Designing a minibinder against a bacterial polyphosphate kinase-2-related protein

The binder covers a patch on a bacterial polyphosphate kinase-2-related domain-containing protein. Along one target helix, methionine, leucine and tyrosine side chains lie among lysines and an arginine. Beside them are a short proline-rich stretch and a second arginine on a strand.

Target sequence: MDSMTSHPNRVHGAQHELKNLDLSRTMTAERYKKELKQLQKSLMKSALKMYRKKASVVLVFEGKDAAGKGGAIRRLTSPMPPVLYRVIPVAAPEPFEKKRHYLWRFWRQMPPPGRLAIFDRSWYGRVLVERVEGFATEEEWSRAYDEINSMELSLHRAGTHIAKFWLQIDQKEQANRFEARALSPLKQWKFTQEDVRNRDKWPQYEQAVSDMLGFTDTDYAPWHLIEANDKRFARIKVLRTVQSLFDKL

Starting binder, 94 residues: SERRRKAEAEEEAARNAFRKFLKETDDFSEEEKEELFREAERILERALESDSSEEVFFAFLRFMDRYLTDDQIVDVLSLMKSELKEILRRLRRS

Modelled complex:
């Protein structure tokens, strides 16, 4: 990324980095257990610091279907006092939400001072599933990049700290994870129509993700790309990144 | 009411966790431990009048901020998480 000449129409940082991700990165079980314990203890202290300083933090989790967002979120939140955070699972909008601007339902979930909001999926659905599946018109999703950047900038200017995560797996790993869900009685409840459709529209989703990263990776609300073919590696990278954010509060 | 029950569970978890913490630590004299526990009880009883588990938690946190280091607070909160899980499990058991 050319930080000296940045402007709104450039292809930059996160988009380029996505193409060059090394999805073969792994972590041993021993290293994972040790680092997880250390990071979770540190995150508990950081959550208290966030509360004392009255800092507001927003974390966005997006990723390929089956990439492991839920597991990463659970490891992040388990050490924290529950009163200090909310996890907001985002599904298709309800009828009363559809009557309003698509960002309305997300604005109302922003955290008060000293609290953490974690979006499990987000307003980026407008430029991901809604774009690819045609639930939003081209006019609607094409203007959304600017609308999203403006919302995130408004939050940033008011003192909210924002970090966004994209968990990436390759198509083979996704297919393997879908197959494991279909064959496991304990995991079949996670199976969705999204799981079935993703195979047919992989290139369209790849383009939508590339555009999202290219148009919405900003200094005030950066994207963090997470190699997620190995769940242990992905979880630790997420927690380290969140810890780095908390260290700057 | 359910709000009151949750606040009572929070108070009980805090009280039990702090008792265990004081029993296990060498950071305070026996006289200091007694004084700290009495003050914690007073603060928790007053906070419980709100019927708010959030108020109970934050009143206890403010108390700990006055007397404990961050490492000690983390230890107490870890104990409190375990205590609260057990208390809430008993309340939901069928």
């Amino acid at each position: 990324m050319d930080s000296m000449t940045s402007h709104p129409n450039r292809v930059h940082g996160a988009q380029h980095e996505l193409k060059n991700l090394d999805l073969s990165r792994t972590m041993t079980a021993e290293r994972y257990k040790k680092e997880l314990k250390q990071l979770q203890k540190s995150l508990m202290k950081s959550a208290l610091k966030m509360y004392r300083k009255k800092a507001s933090v927003v974390l966005v989790f997006e990723g390929k279907d089956a990439a492991g967002k839920g597991g990463a979120i659970r490891r992040l939140t388990s050490p924290m006092p529950p009163v200090l955070y909310r996890v907001i699972p985002v599904a298709a909008p309800e009828p009363f939400e559809k009557k309003r601007h698509y960002l309305w339902r997300f604005w109302r979930q922003m955290p008060p001072p000293g609290r953490l909001a974690i979006f499990d999926r987000s307003w980026y659905g407008r430029v991901l599933v809604e774009r690819v599946e045609g639930f939003a018109t081209e006019e609607e999703w094409s203007r959304a990049y600017d609308e999203i950047n403006s919302m995130e900038l408004s939050l940033h200017r008011a003192g909210t700290h924002i970090a966004k995560f994209w968990l990436q797996i390759d198509q083979k790993e996704q297919a393997n994870r879908f197959e494991a869900r279909a064959l496991s009685p304990l995991k079949q409840w996670k199976f969705t129509q999204e799981d079935v459709r993703n195979r047919d529209k992989w290139p369209q989703y790849e383009q939508a993700v590339s555009d999202m990263l290219g148009f919405t990776d900003t200094d005030y609300a950066p994207w963090h790309l997470i190699e997620a073919n190995d769940k242990r590696f992905a979880r630790i990278k997420v927690l380290r990144t969140v810890q780095s954010l908390f260290d700057k509060l | 009411s359910e709000r009151r029950r949750k606040a009572e569970a929070e108070e009980e978890a805090a009280r039990n966790a702090f008792r265990k913490f004081l029993k296990e630590t060498d950071d305070f004299s026996e006289e200091e431990k007694e004084e700290l526990f009495r003050e914690a009880e007073r603060i928790l009883e007053r906070a419980l009048e709100s019927d708010s588990s959030e108020e109970v938690f934050f009143a206890f946190l403010r108390f700990m901020d006055r007397y404990l280091t961050d490492d000690q607070i983390v230890d107490v909160l870890s104990l409190m998480k375990s205590e609260l899980k057990e208390i809430l499990r008993r309340l939901r058991r069928s």

The binder meets this patch with its third helix, which includes positions 54 to 65, and its fourth, which includes positions 70 to 81. Each candidate mutates the running best, initially the starting binder, and is compared with it. All structures and binding effects here, however plausible, are computed predictions rather than measurements.

The first candidate combines F57S and L77Y. Binder Phe57 rests against target Pro81 and Val83, and binder Leu77 against target Met44 and Leu48. Next to the running best, this variant is predicted to bind better, and both mutations are carried forward. Ser57 keeps only target Val83, while Tyr77 spans target Met44 and Pro81. The tyrosine may take over the proline contact, since aromatic rings sit well against proline, but this pair alone cannot assign the credit.

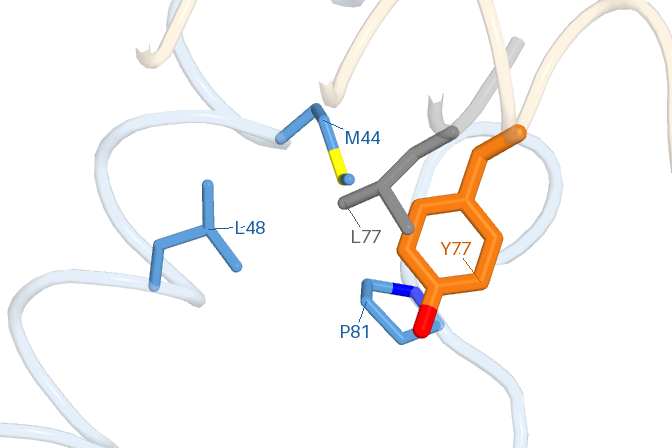
L77Y near target Met44, Leu48 and Pro81, with the old side chain gray, the new one orange and target residues blue. In every panel, a dashed line is a polar contact in that particular model; the text follows the consensus of the predictions, so the two can differ.

Next comes L61W, replacing a binder leucine that touches target Tyr51 and Leu84. As far as predicted binding goes, L61W is very detrimental, and Leu61 stays. The tryptophan reaches target Leu48 and Tyr51 but not Leu84, and binder residues 57, 58 and 70 lose contacts. Its bulk probably disturbs the fit of both helices.

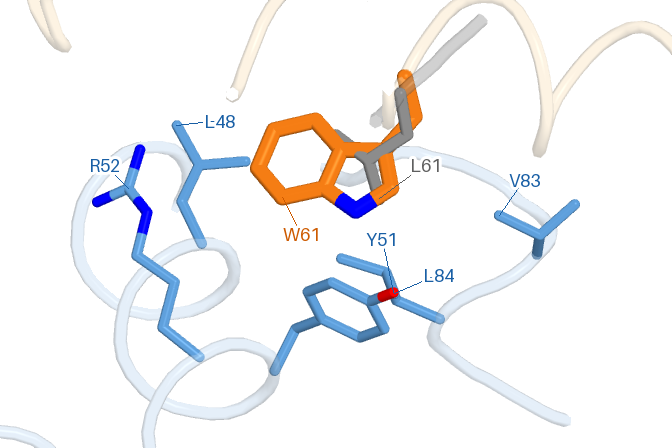
L61W with target Leu48, Tyr51, Arg52, Val83 and Leu84.

D65M replaces a binder aspartate that forms a salt bridge with target Arg52. The mutation is worth a look because it improves predicted binding, and it joins the running best. Met65 lies against target Tyr51 and Arg52. A flexible nonpolar chain can cover both a ring and the carbon stem of an arginine, and the lost charge may matter little because binder Asp70 also pairs with that arginine.

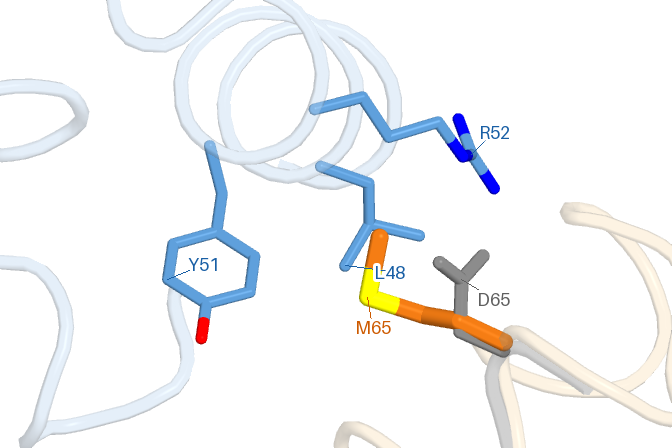
D65M with target Leu48, Tyr51 and Arg52.

The next candidate pairs F58L with L61T. Binder Phe58 contacts target Tyr51, Val83 and Arg115, and binder Leu61 contacts target Leu84. This variant is expected to show much weaker binding than the running best and is set aside. Leu58 loses target Arg115, and Thr61 only grazes target Leu48 and Val83. A new hydrogen bond from binder Arg62 to target Tyr51 apparently cannot offset the thinner nonpolar contact.

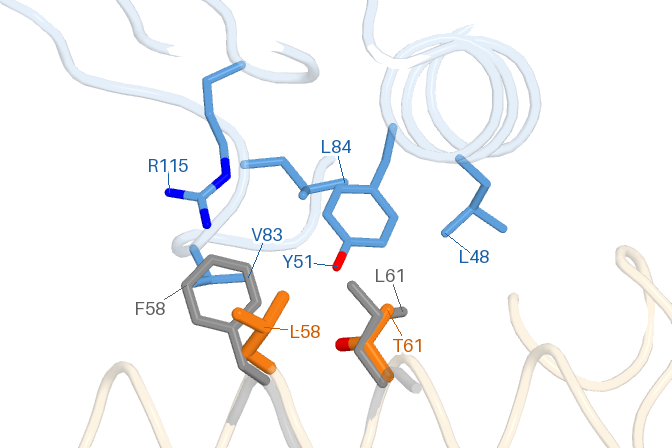
F58L and L61T with target Leu48, Tyr51, Val83, Leu84 and Arg115.

F58M and Y77F change the same binder phenylalanine and the tyrosine lying across target Met44 and Pro81. It seems that the pair is inconsequential for predicted binding, so the running best stands. Met58 keeps target Tyr51 and Val83, while Phe77 touches target Met44, Met80, Pro81 and Pro82. Unless the two effects cancel, position 77 can do without its hydroxyl and position 58 without its ring.

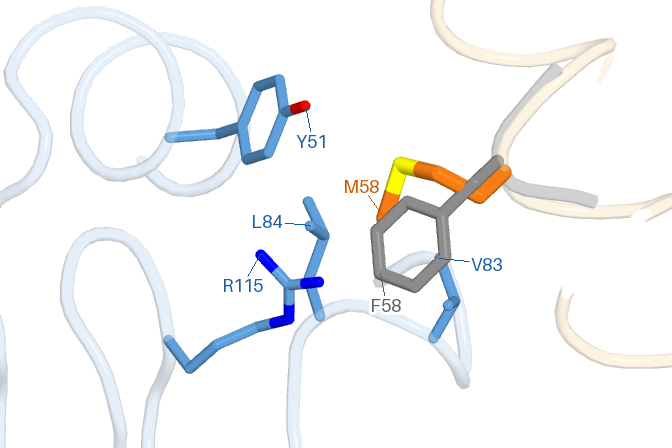
F58M with target Tyr51, Val83, Leu84 and Arg115.

F58L now appears with M65L, changing the two binder residues that rest on target Tyr51, one also reaching Val83 and Arg115, the other Arg52. Next to the running best, this variant is predicted to bind about equally well, and it is not kept. Leu65 preserves the methionine's contacts. Leu58 holds only target Val83, while binder Glu54 gains a salt bridge to target Arg115. Since F58L is tolerated here, L61T becomes the likelier cause of the earlier large loss.

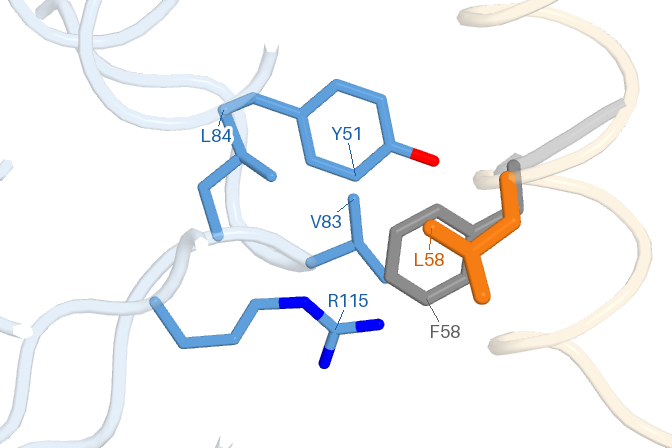
F58L with target Tyr51, Val83, Leu84 and Arg115.

Y77L restores the starting leucine in place of the binder tyrosine that spans target Met44 and Pro81. For modelled binding, Y77L is detrimental, and Tyr77 stays. The leucine touches only target Met44. This lone mutation suggests that an aromatic ring helps by reaching across to the proline.

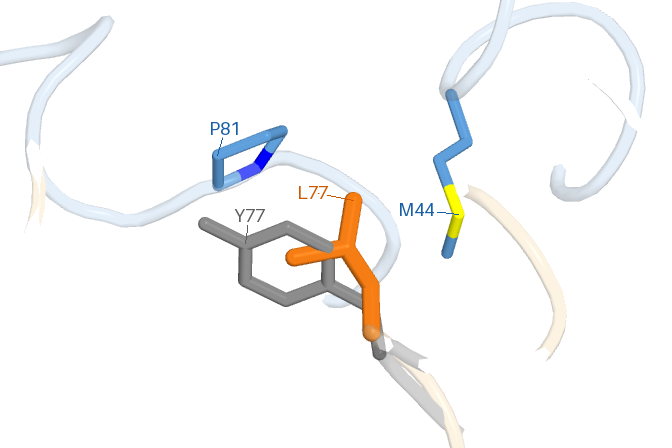
Y77L with target Met44 and Pro81.

Another candidate combines R62P and K81F. Binder Arg62 brushes target Tyr51, and binder Lys81 donates a hydrogen bond to the backbone of target Ser78. The pair greatly impairs predicted binding and is dropped. Phe81 trades that bond for contact with target Pro79 and Met80. Pro62 still brushes target Tyr51, but binder Phe58 loses its hold on that ring. Proline lacks the backbone NH a helix needs and may distort the third helix, though either mutation could be responsible.

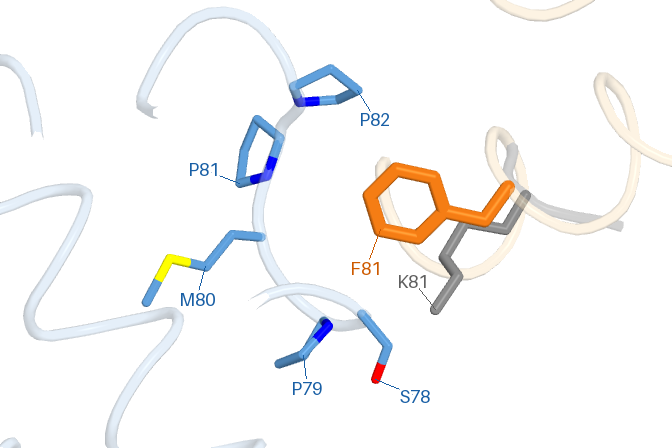
K81F with target Ser78, Pro79, Met80, Pro81 and Pro82.

D71E lengthens a binder aspartate that forms a salt bridge with target Lys45. The variant is expected to bind more weakly than the running best, so Asp71 remains. Glu71 pairs with both target Lys41 and Lys45, so the contacts do not explain the loss. An added salt bridge in a model is no guarantee of improvement.

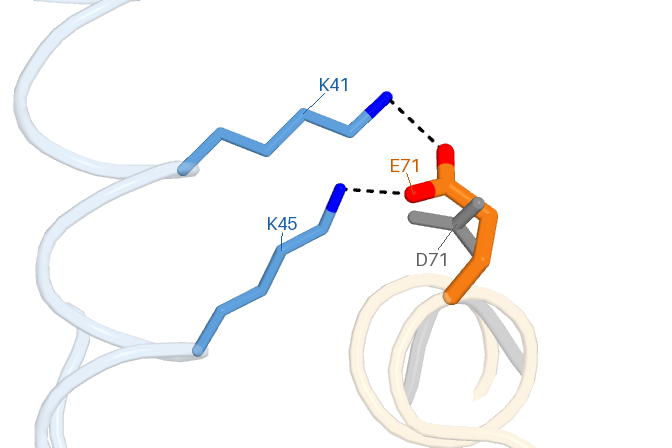
D71E with target Lys41 and Lys45.

L61Y and R62T alter neighboring binder residues, the leucine against target Leu84 and the arginine skimming target Tyr51. In the running best, the pair appears highly unfavorable to predicted binding, and it is discarded. The variant cannot be placed reliably on the target, so its contacts are unknown. Crowding by a large ring at position 61 would fit the tryptophan result, but threonine, a poor helix former, may also contribute.

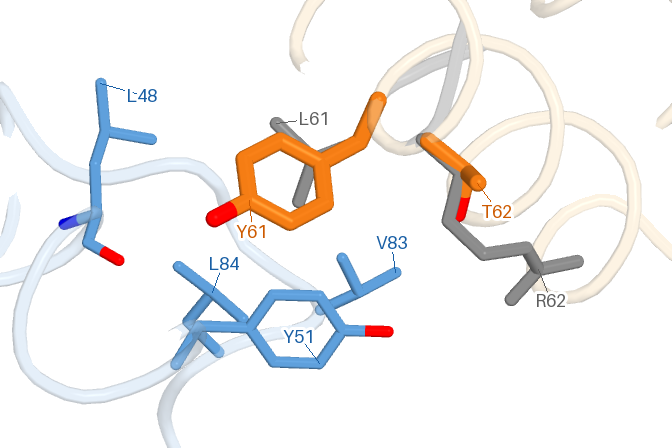
L61Y and R62T, laid onto the earlier design's pose, with target Leu48, Tyr51, Val83 and Leu84.

The next candidate brings together F58E and V74A. Binder Phe58 touches target Tyr51, Val83 and Arg115, and binder Val74 touches target Met44 and Lys45. Next to the running best, the variant is predicted to bind better, and both mutations are carried forward. Glu58 lies against target Tyr51, hydrogen bonds to it and forms a salt bridge with target Arg115. Ala74 keeps target Met44, while binder Ile73 gains that methionine and binder Tyr77 gains target Pro82. The glutamate plausibly suits its polar partners, and the smaller alanine may let the fourth helix settle closer, but neither is tested alone.

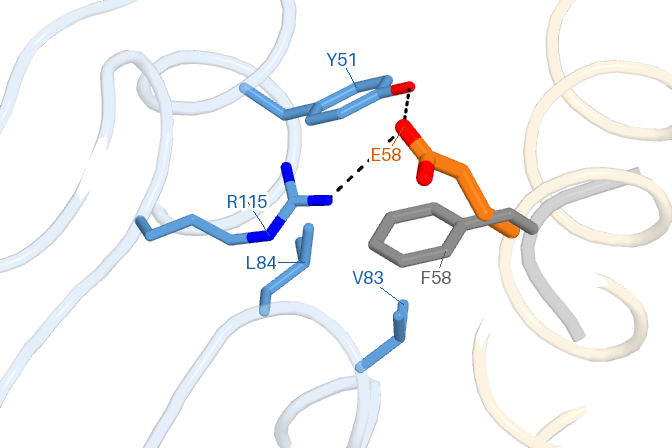
F58E with target Tyr51, Val83, Leu84 and Arg115.

D70S and K81E follow. Binder Asp70 lies against target Lys45 and Leu48 and forms a salt bridge with target Arg52, while binder Lys81 now only grazes target Ser78. As far as predicted binding goes, the pair is detrimental, and it is not adopted. Ser70 makes only faint contacts, Glu81 has no lasting partner, and binder Asp71 loses its bridge to target Lys45. Weaker charge pairing along the target helix is a likely cause, although K81E may share the blame.

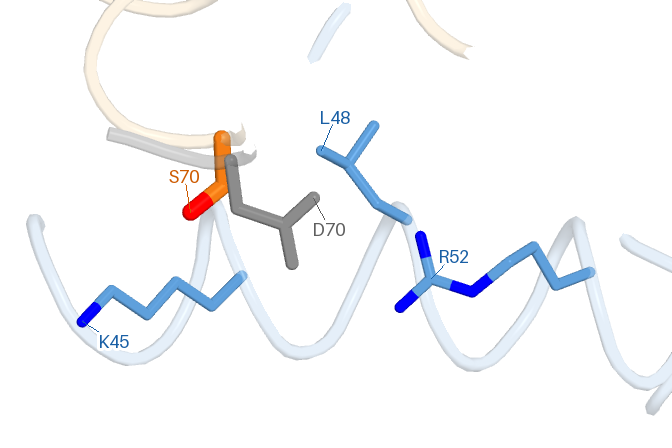
D70S with target Lys45, Leu48 and Arg52.

I73L reshapes the binder side chain that sits on target Met44 and Leu48. The mutation leaves predicted binding essentially unmoved, and Ile73 stays. Leu73 keeps target Leu48, but both it and binder Tyr77 lose target Met44. A similarly sized nonpolar residue seems sufficient here.

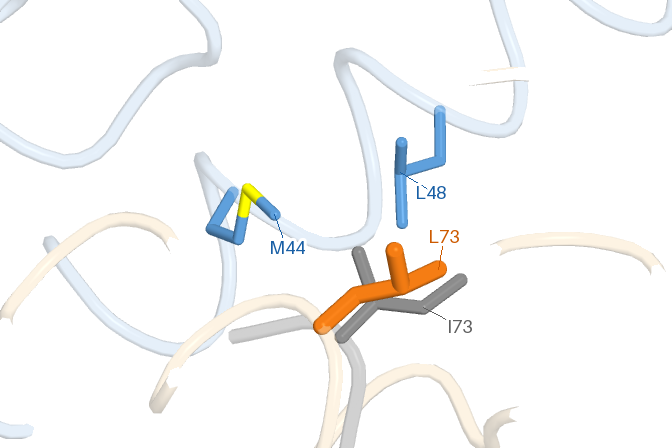
I73L with target Met44 and Leu48.

E58R reverses the charge of the binder glutamate that engages target Tyr51 and Arg115. This variant is expected to show far weaker binding than the running best, so Glu58 is retained. Arg58 touches target Val83, gives up the hydrogen bond and salt bridge, and brings positive charge close to target Arg115. Binder residues 57, 74 and 77 also lose contacts. Repulsion is the likely reason, since neutral residues are tolerated at this position.

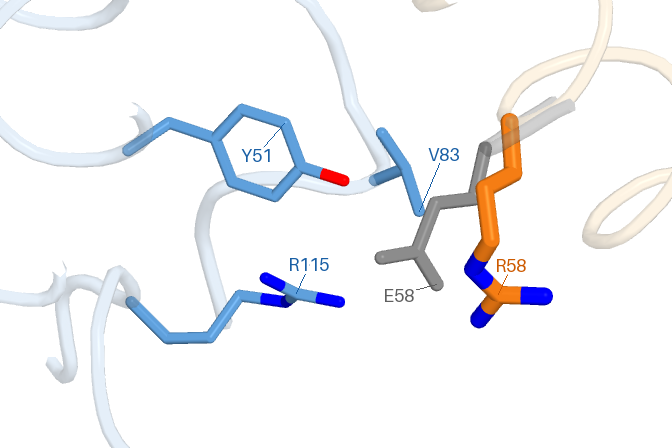
E58R with target Tyr51, Val83 and Arg115.

L61T and D71E are now tried together, replacing the binder leucine against target Leu84 and the aspartate paired with target Lys45. The combination seems strongly unfavorable to predicted binding and is set aside. Glu71 again reaches both target lysines, while Thr61 only skims target Leu48, Pro81 and Val83, and binder residues 57 and 58 lose contacts. D71E alone cost less in an earlier background, which suggests that the short, polar threonine fills the leucine's place poorly.

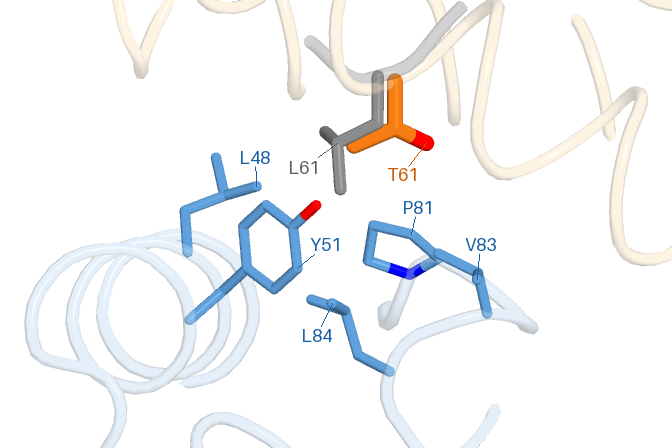
L61T with target Leu48, Tyr51, Pro81, Val83 and Leu84.

M65Q is paired with Y77L. Binder Met65 covers target Tyr51 and Arg52, and binder Tyr77 covers target Met44, Pro81 and Pro82. Next to the running best, the variant is predicted to bind far worse, and it is not kept. No dependable bound arrangement emerges. Y77L was already unfavorable alone, and a polar glutamine at 65 may weaken a second nonpolar contact.

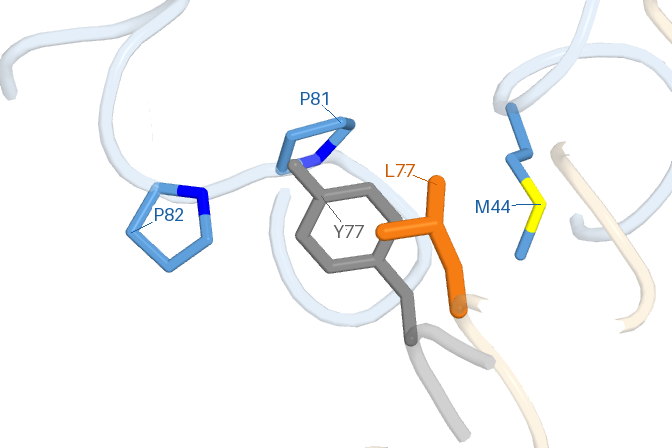
Y77L with target Met44, Pro81 and Pro82.

The best design overall carries F57S, F58E, D65M, V74A and L77Y. Its modelled interface is confident, and it is predicted to bind far better than the starting binder.

Final sequence: SERRRKAEAEEEAARNAFRKFLKETDDFSEEEKEELFREAERILERALESDSSEEVSEAFLRFMMRYLTDDQIADVYSLMKSELKEILRRLRRS

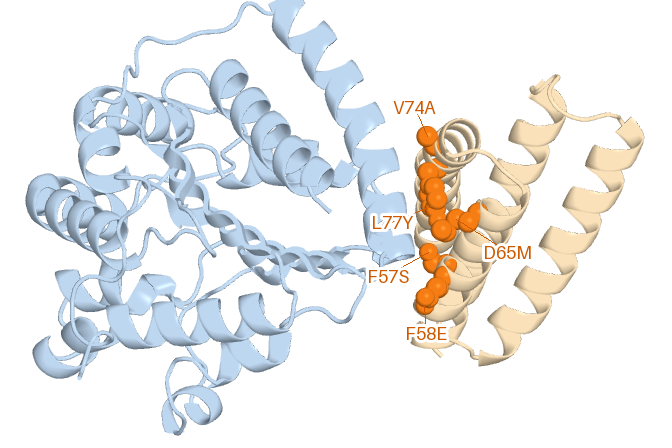
The final complex, with the target pale blue, the binder pale orange and side chains that differ from the start as orange spheres.

For this target, the predictions favor a well-fitted nonpolar center. That means leucine at binder position 61 against target Leu84, methionine or leucine at 65 over target Tyr51 and Arg52, isoleucine or leucine at 73 on target Leu48, and an aromatic ring at 77 between target Met44 and Pro81. Small residues at 57 and 74 belong to the best design, though their separate effects are unknown.

Around that center, the predictions favor acids facing the target's positive charges: binder Glu58 toward target Arg115 and Tyr51, binder Asp70 toward target Arg52, and binder Asp71 toward target Lys45. They argue against arginine at 58, glutamate at 71, leucine at 77 and tryptophan at 61. On the less direct evidence of paired mutations, they also discourage tyrosine or threonine at 61, proline at 62, glutamine at 65 and removing the charge at 70.